Side-chain replacements in a minibinder against 2-C-methyl-D-erythritol 2,4-cyclodiphosphate synthase

The starting design is a helical minibinder of 92 residues that lays its second helix across a helix and neighboring loops of its target, 2-C-methyl-D-erythritol 2,4-cyclodiphosphate synthase. All structures and binding outcomes here are computed, and none has been checked by experiment.

Target sequence: MRIGFGEDAHRLEPGRALWLGGVEIPSERGAVAHSDGDVVLHALCDALLSACALGDIGALFPDTDPRWKGLESRVILEAALARVAGMGYRVSQVSGVVTLDKPKLGPHRAAIQARLAGLLSLPPDRVGLTFKTSEGLAPDHVQARCVALLEAP

Starting design: QTEEDRRLGDKIERRFRKIAKRKGFSEETTRNALAYMWVVMLAEGYPIRLLYELVLNASRNKKLSPELRKAIYAIAKLLKKEVKKYEARHGQ

Backbone model:
């Protein structure tokens, strides 16, 4: 068994889309990023790579490299899953925390869990999500933290 | 042999960008295929045949669009040529 931990955060600005776990959330603000800014998918990718000691997404795809402008987080996730599978591991379970002051994410929990479960080929009860606010400490940011548990066949 | 793995990736990227222009792959598809290759190529000292097999298998991933799969397959073909060169040098 292997365990991985990943984290990602972005500033929020008006007029940008907010993507969390592959789901677009109705919001007046969204992530400032070269990519789609999906902090949940980025944290998950880092958790997968970390579980295998393969580094992190930021090292591969720096924000300063114009080659990766617009790179879709789902593609990175599929590649990370393929890389982990190449080592003989599969994802068994994921647990994540999203920190966001506005909008409230409770109404979106089931959609996000279902989308992540589909992307990971897991039943939804193997994908846990907790939603937190920053308690006003970081009202202009969104953050995700993810733990992934991998099994050998 | 991080430097050698990086040189291989750079060589494949350079050649693939020429193929992508000739075949008319979108800039988005070209970017996504290359990102996929770089993630799959993570880890030093991975045997080049195994890298080829991982990328080839990825070109069959039905979660990816048909155009992206074609682009990844083109990368796999470039890697196959490098496998042949490596194996010829080692007398196998």
């Amino acid at each position: 068994m292997r365990i991985g931990f990943g984290e990602d955060a972005h500033r929020l600005e008006p007029g940008r889309a907010l993507w969390l776990g592959g789901v677009e959330i109705p919001s007046e603000r969204g992530a400032v990023a070269h990519s789609d800014g999906d902090v949940v998918l980025h944290a998950l990718c880092d958790a997968l790579l970390s579980a295998c000691a393969l580094g992190d997404i930021g090292a591969l795809f720096p924000d300063t490299d114009p080659r990766w402008k617009g790179l879709e987080s789902r593609v990175i996730l599929e590649a990370a899953l393929a890389r982990v599978a190449g080592m003989g591991y599969r994802v068994s379970q994921v647990s994540g925390v999203v920190t966001l002051d506005k909008p409230k994410l409770g109404p979106h929990r089931a959609a996000i869990q279902a989308r992540l479960a589909g992307l990971l080929s897991l039943p939804p009860d193997r994908v846990g999500l907790t939603f937190k606010t920053s308690e006003g400490l970081a009202p202009d940011h969104v953050q995700a933290r993810c733990v992934a548990l991998l099994e050998a066949p | 042999q991080t430097e050698e793995d990086r040189r291989l990736g750079d060589k494949i990227e350079r050649r693939f960008r020429k193929i992508a222009k000739r075949k008319g792959f979108s800039e988005e598809t070209t970017r996504n295929a290359l990102a996929y290759m770089w993630v799959v190529m993570l880890a030093e000292g991975y045997p080049i045949r195994l890298l080829y097999e991982l990328v080839l298998n990825a070109s069959r991933n039905k979660k990816l669009s048909p155009e992206l799969r074609k682009a990844i397959y083109a990368i796999a073909k470039l890697l196959k040529k490098e496998v042949k060169k490596y194996e010829a040098r080692h007398g196998q």

At the center, the binder's Ala35, Trp38, Val39 and Leu42 cover a nonpolar patch that includes target Leu60, Phe61 and Trp68. Around it, the target presents charged side chains, among them Arg67, Glu72, Glu78 and Arg83. Each mutant is made from the template, meaning the best design so far, and every replacement is in the binder.

What happens with Asn32Glu+Val40Ile, given that Asn32 rests on target Val75 and the backbone of Val40 hydrogen-bonds to target Arg83? The mutant ranks about level with the template, which stays as it is. Both contacts persist, and Ile40 adds packing against Arg83, but Glu32 brings its negative charge near target Glu72 and some contacts elsewhere disappear. Gains and losses may cancel.

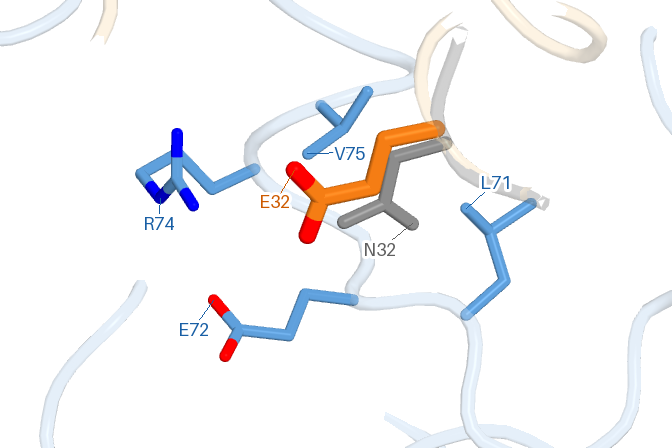
Asn32Glu is shown near target Glu72 and Val75, with the old side chain gray, the new one orange and the target's residues blue. In every panel, a dashed line is a polar contact in that particular model; the discussion ignores those that don't recur across predictions.

How does Glu28Lys+Ala58Gly fare, where Glu28 on the second helix lies near target Glu72 and Ala58 on the third has no lasting target contact? It is predicted to bind far more tightly and becomes the template. Lys28 forms a salt bridge with Glu72, while binder Asn32 gains a hydrogen bond to that residue's backbone and binder Trp38 reaches target Phe61. Turning repulsion into attraction is the likely reason, although a contribution from Gly58 cannot be excluded.

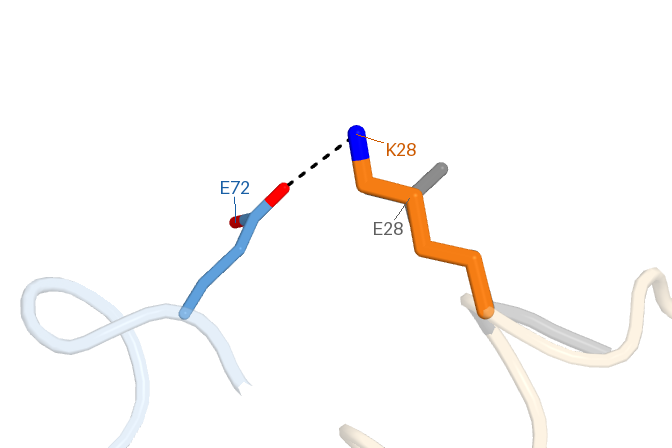
Glu28Lys is shown with target Glu72.

Lys28 now pairs with target Glu72, and the binder's loop residue Lys63 touches target Arg74, Glu78, Leu119 and Ser121. What does Lys28Asn+Lys63Asn do? Predicted binding is essentially unchanged, so both lysines stay. Asn28 hydrogen-bonds to Glu72, and Asn63 trades the bonds to Leu119 and Ser121 for one to Glu78. This suggests that avoiding a negative charge at position 28 matters more than having a positive one.

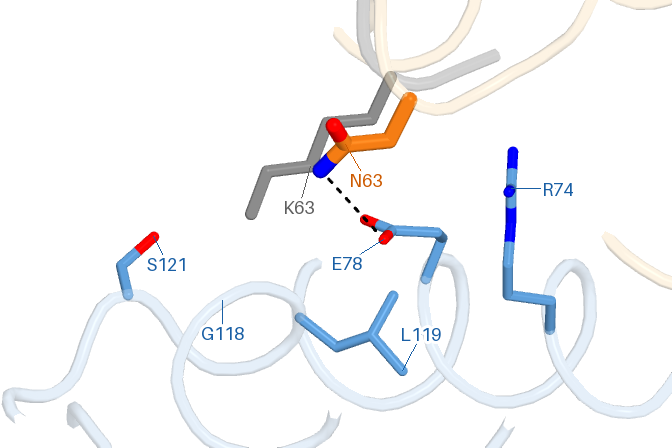
Lys63Asn is shown among target Arg74, Glu78, Leu119 and Ser121.

What about Asn32Tyr, at a residue that sits against target Glu72 and Val75 and bonds to the Glu72 backbone? This mutant ranks far lower and is set aside. The tyrosine hydrogen-bonds to the backbones of target Gly70 and Glu72, yet binder Tyr36, Trp38 and Val39 lose touch with target Val75, Phe61 and Leu60, respectively. Since the smaller glutamate is tolerated in its double mutant, the bulky ring probably props the helix away from the nonpolar patch.

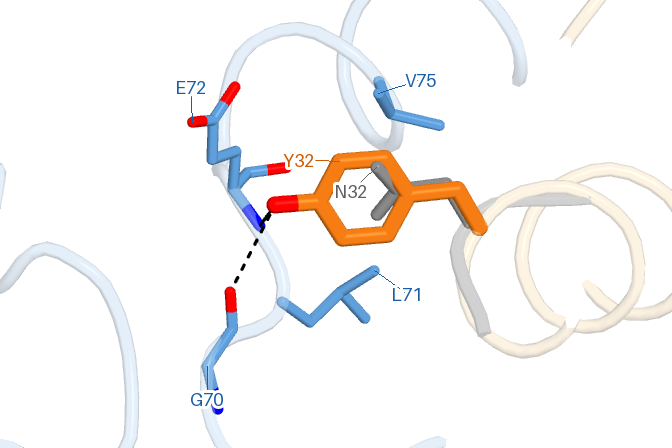
Asn32Tyr is shown beside target Gly70, Leu71, Glu72 and Val75.

Arg17 on the binder's first helix grazes target Arg67, while Val39 nestles among target Leu60, Phe61, Ala79 and Ala80. Where does Arg17Tyr+Val39His land? It underperforms severely in silico and is dropped. No reliable bound arrangement emerges, so there are no new contacts to read. A larger, polar histidine plausibly fits the nonpolar pocket poorly, but neither replacement is tested alone.

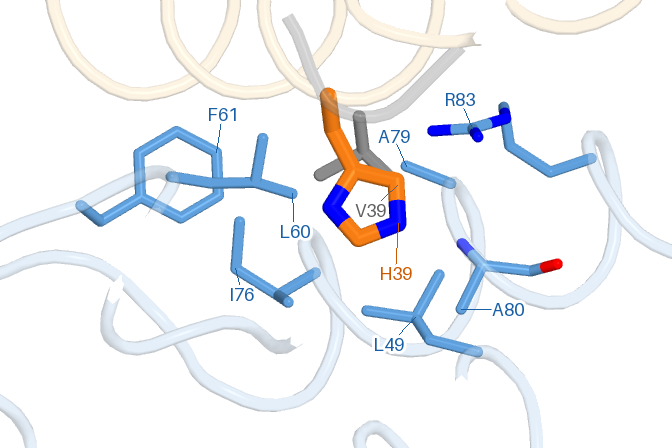
Val39His is shown with target residues including Leu60, Phe61, Ala79 and Ala80.

What follows from Tyr46Asp+Leu64Tyr in the binder's loops, where Tyr46 leans on and hydrogen-bonds to target Arg83, and Leu64 lies against target Glu78? The pair is computed to be unfavorable and is not kept. Asp46 makes a salt bridge with Arg83 and Tyr64 still meets Glu78, but the backbone of binder Leu42 loses its bond to Arg83, and binder Tyr36 leaves Glu78. The new charge pairing may not repay these disturbances, for which either replacement could be responsible.

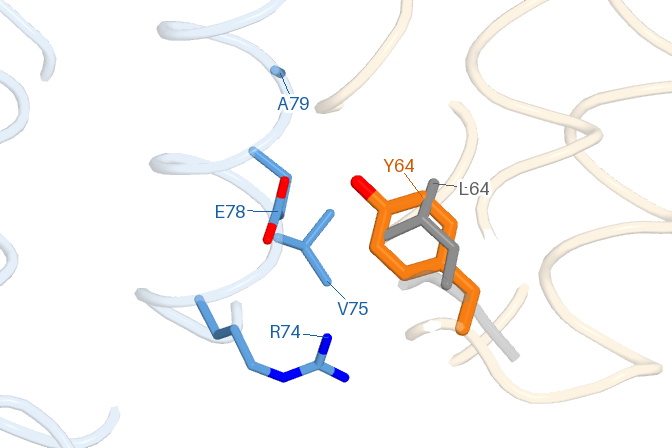
Leu64Tyr is shown near target Arg74, Val75, Glu78 and Ala79.

The binder's loop residue Asn61 hydrogen-bonds to target Glu78, so how does Asn61Lys compare? It is predicted to bind more weakly, and Asn61 stays. Despite its complementary charge, the lysine only brushes Glu78. A short amide seems to suit this spacing better than a long, flexible side chain.

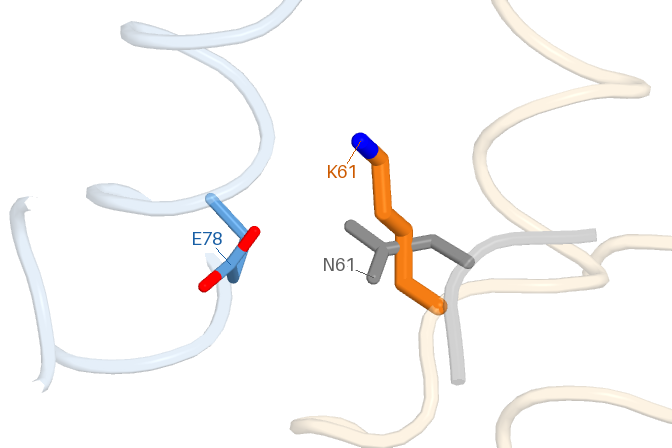
Asn61Lys is shown with target Glu78.

How does Tyr46Ile rank, given the tyrosine's packing and hydrogen bond with target Arg83? It ranks higher and becomes the template. Ile46 keeps the packing without the bond. Binder Val39 and Val40 gain contact with target Ile76 and Ala79, respectively, though binder Arg31 and Leu42 lose some packing. A compact nonpolar residue here may let the second helix settle more snugly.

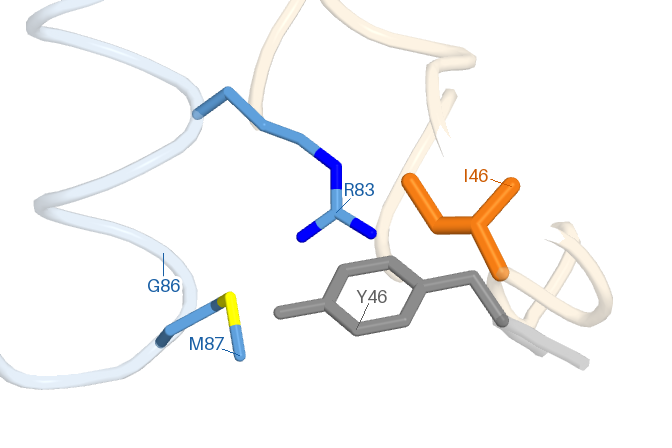
Tyr46Ile is shown beside target Arg83, Gly86 and Met87.

In the middle of that helix, Ala35 faces target Phe61, Trp68 and Leu71, and Tyr36 lies along target Val75, Glu78 and Ala79. What comes of Ala35Val+Tyr36Glu? Predicted binding is much weaker, with no dependable placement on the target, and the template holds. Valine may crowd a tight spot, while glutamate would remove aromatic packing and put a negative charge near Glu78. Either or both could be at fault.

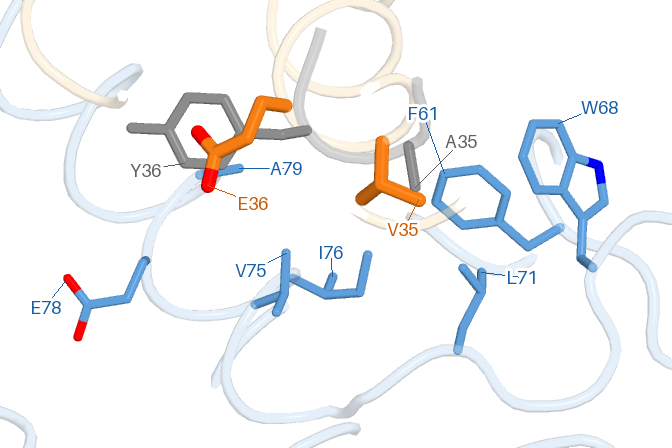
Ala35Val+Tyr36Glu is laid onto the template's pose, near target Phe61, Trp68, Leu71, Val75 and Glu78.

What is the effect of Ala43Gly, in the loop after the second helix, where the alanine touches target Leu54? The mutant outperforms the template in silico and takes its place. Gly43 makes only glancing contact with target Leu54 and Arg83, so the contacts do not explain the gain. Glycine might let the loop turn with less strain.

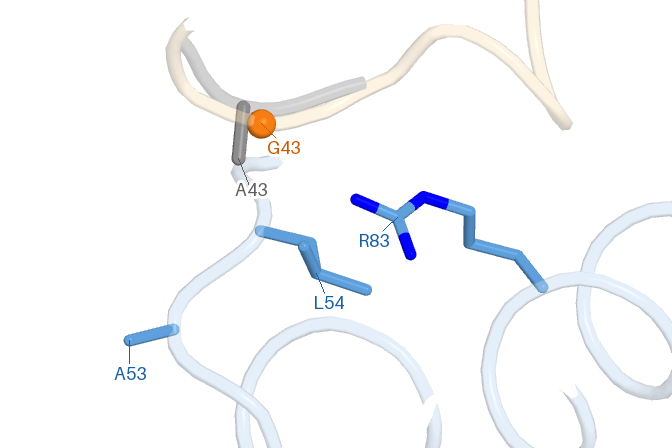
Ala43Gly is shown near target Ala53, Leu54 and Arg83.

Binder Trp38 covers target Leu60, Phe61 and Trp68, and binder Leu42 meets target Leu49 and Leu60. How does Trp38Phe+Leu42Ala perform? The ranking hardly moves, and the template is retained. Phe38 still reaches both aromatic residues, while Ala42 keeps only the backbone bond to target Arg83. New packing by binder Arg31 against target Lys69 and Leu71 may offset what the smaller side chains give up.

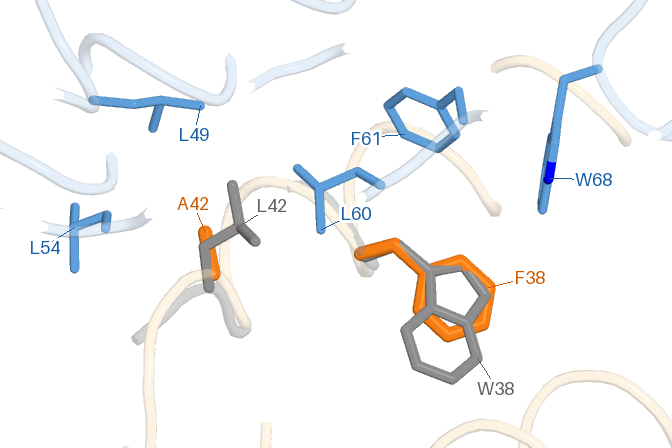
Trp38Phe+Leu42Ala is shown among target Leu49, Leu54, Leu60, Phe61 and Trp68.

What does the charge reversal Arg17Asp do, when Arg17 only skims target Arg67? It is computed to be roughly neutral and is not carried forward. Asp17 forms no persistent contact with the target, so this position is probably too peripheral for its charge to count.

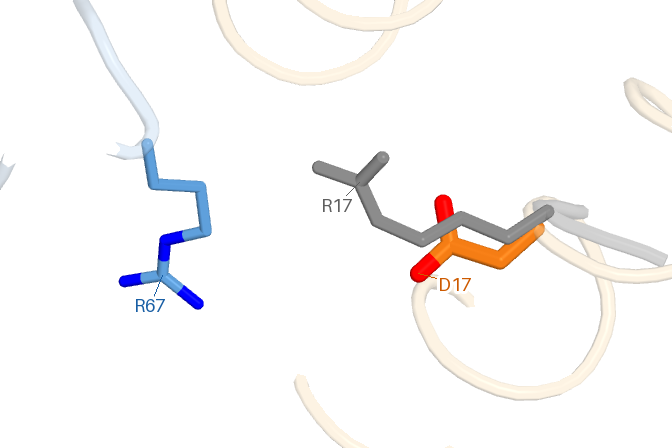
Arg17Asp is shown with target Arg67.

Ala35 still faces target Phe61, Trp68 and Leu71, and Val40 touches target Ala79 while its backbone bonds to target Arg83. Where does Ala35Val+Val40Trp rank? It falls far lower and is discarded. Val35 additionally reaches target Val75 and Ile76, and Trp40 spreads over target Ala82 and Arg83, but binder Lys28 and Asn32 lose contacts with target Glu72. The added bulk may shift the helix. Both mutants containing Val35 do very poorly, which casts suspicion on it without isolating it.

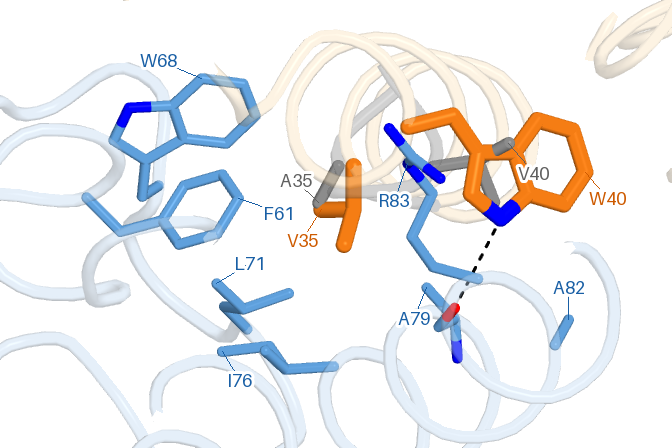
Ala35Val+Val40Trp is shown with target residues including Phe61, Trp68, Ile76, Ala82 and Arg83.

And what of Leu50Glu+Leu64Lys, where Leu50 on the third helix lightly contacts target Arg83 and Gly86, and Leu64 rests on target Glu78? This mutant underperforms in silico, so both leucines remain. Lys64 gains a salt bridge with Glu78, but binder Asn61 loses its bond to that residue. Glu50 finds no regular partner, and the binder's own Leu54 comes away from Arg83 and Gly86. The salt bridge seems not to make up for these losses, though the two replacements cannot be judged separately.

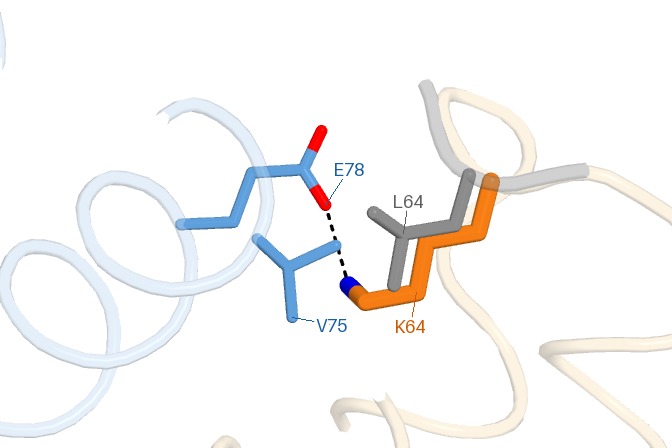
Leu64Lys is shown beside target Val75 and Glu78.

Leu68 on the binder's fourth helix touches target Val75, so what does Leu68Met change? Predicted binding stays about the same, and the leucine is kept. Methionine makes the same contact, suggesting that either nonpolar side chain serves here.

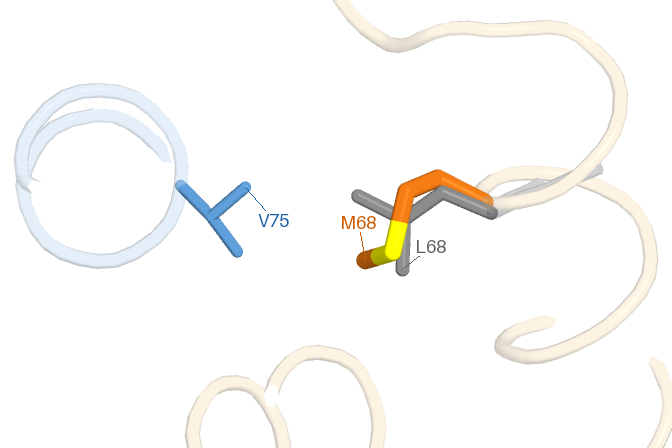
Leu68Met is shown with target Val75.

The best design overall carries Glu28Lys+Ala43Gly+Tyr46Ile+Ala58Gly and is predicted to bind far more tightly than the starting design, with a confidently modelled interface.

Final design: QTEEDRRLGDKIERRFRKIAKRKGFSEKTTRNALAYMWVVMLGEGIPIRLLYELVLNGSRNKKLSPELRKAIYAIAKLLKKEVKKYEARHGQ

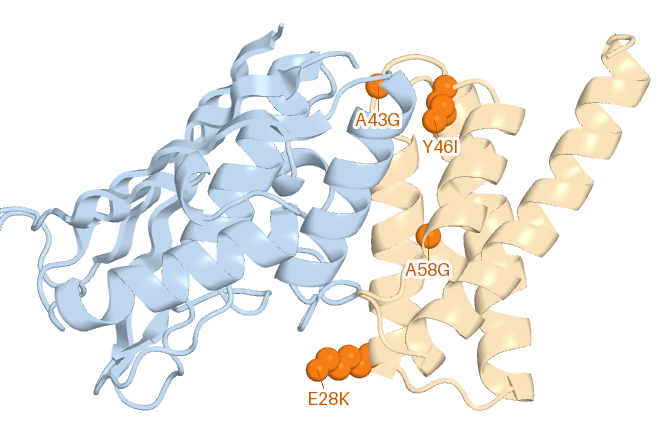
The whole final complex is shown with the target pale blue, the binder pale orange and the side chains that differ from the start as orange spheres.

For this target, the predictions favor a closely seated helix with small nonpolar residues at its center: Ala35 against target Phe61, Trp68 and Leu71, and Val39 against target Leu60, Phe61, Ala79 and Ala80. The binder's aromatic Tyr36 and Trp38 flank them, with a modest aliphatic residue at 40. Phenylalanine at 38 together with alanine at 42 is tolerated, as is methionine at 68.

Around that center, they favor lysine or a neutral amide at binder position 28 opposite target Glu72, a compact polar residue at 32, glycine at 43, isoleucine at 46 against target Arg83, and Asn61 and Leu64 beside target Glu78. They disfavor tyrosine at 32 and lysine at 61. On the less certain evidence of paired replacements, they also disfavor acids at 28, 36, 46 and 50, added bulk at 35, histidine at 39, tryptophan at 40, and tyrosine or lysine at 64. In these models, an extra hydrogen bond or salt bridge tends not to help when the surrounding packing is lost along the way.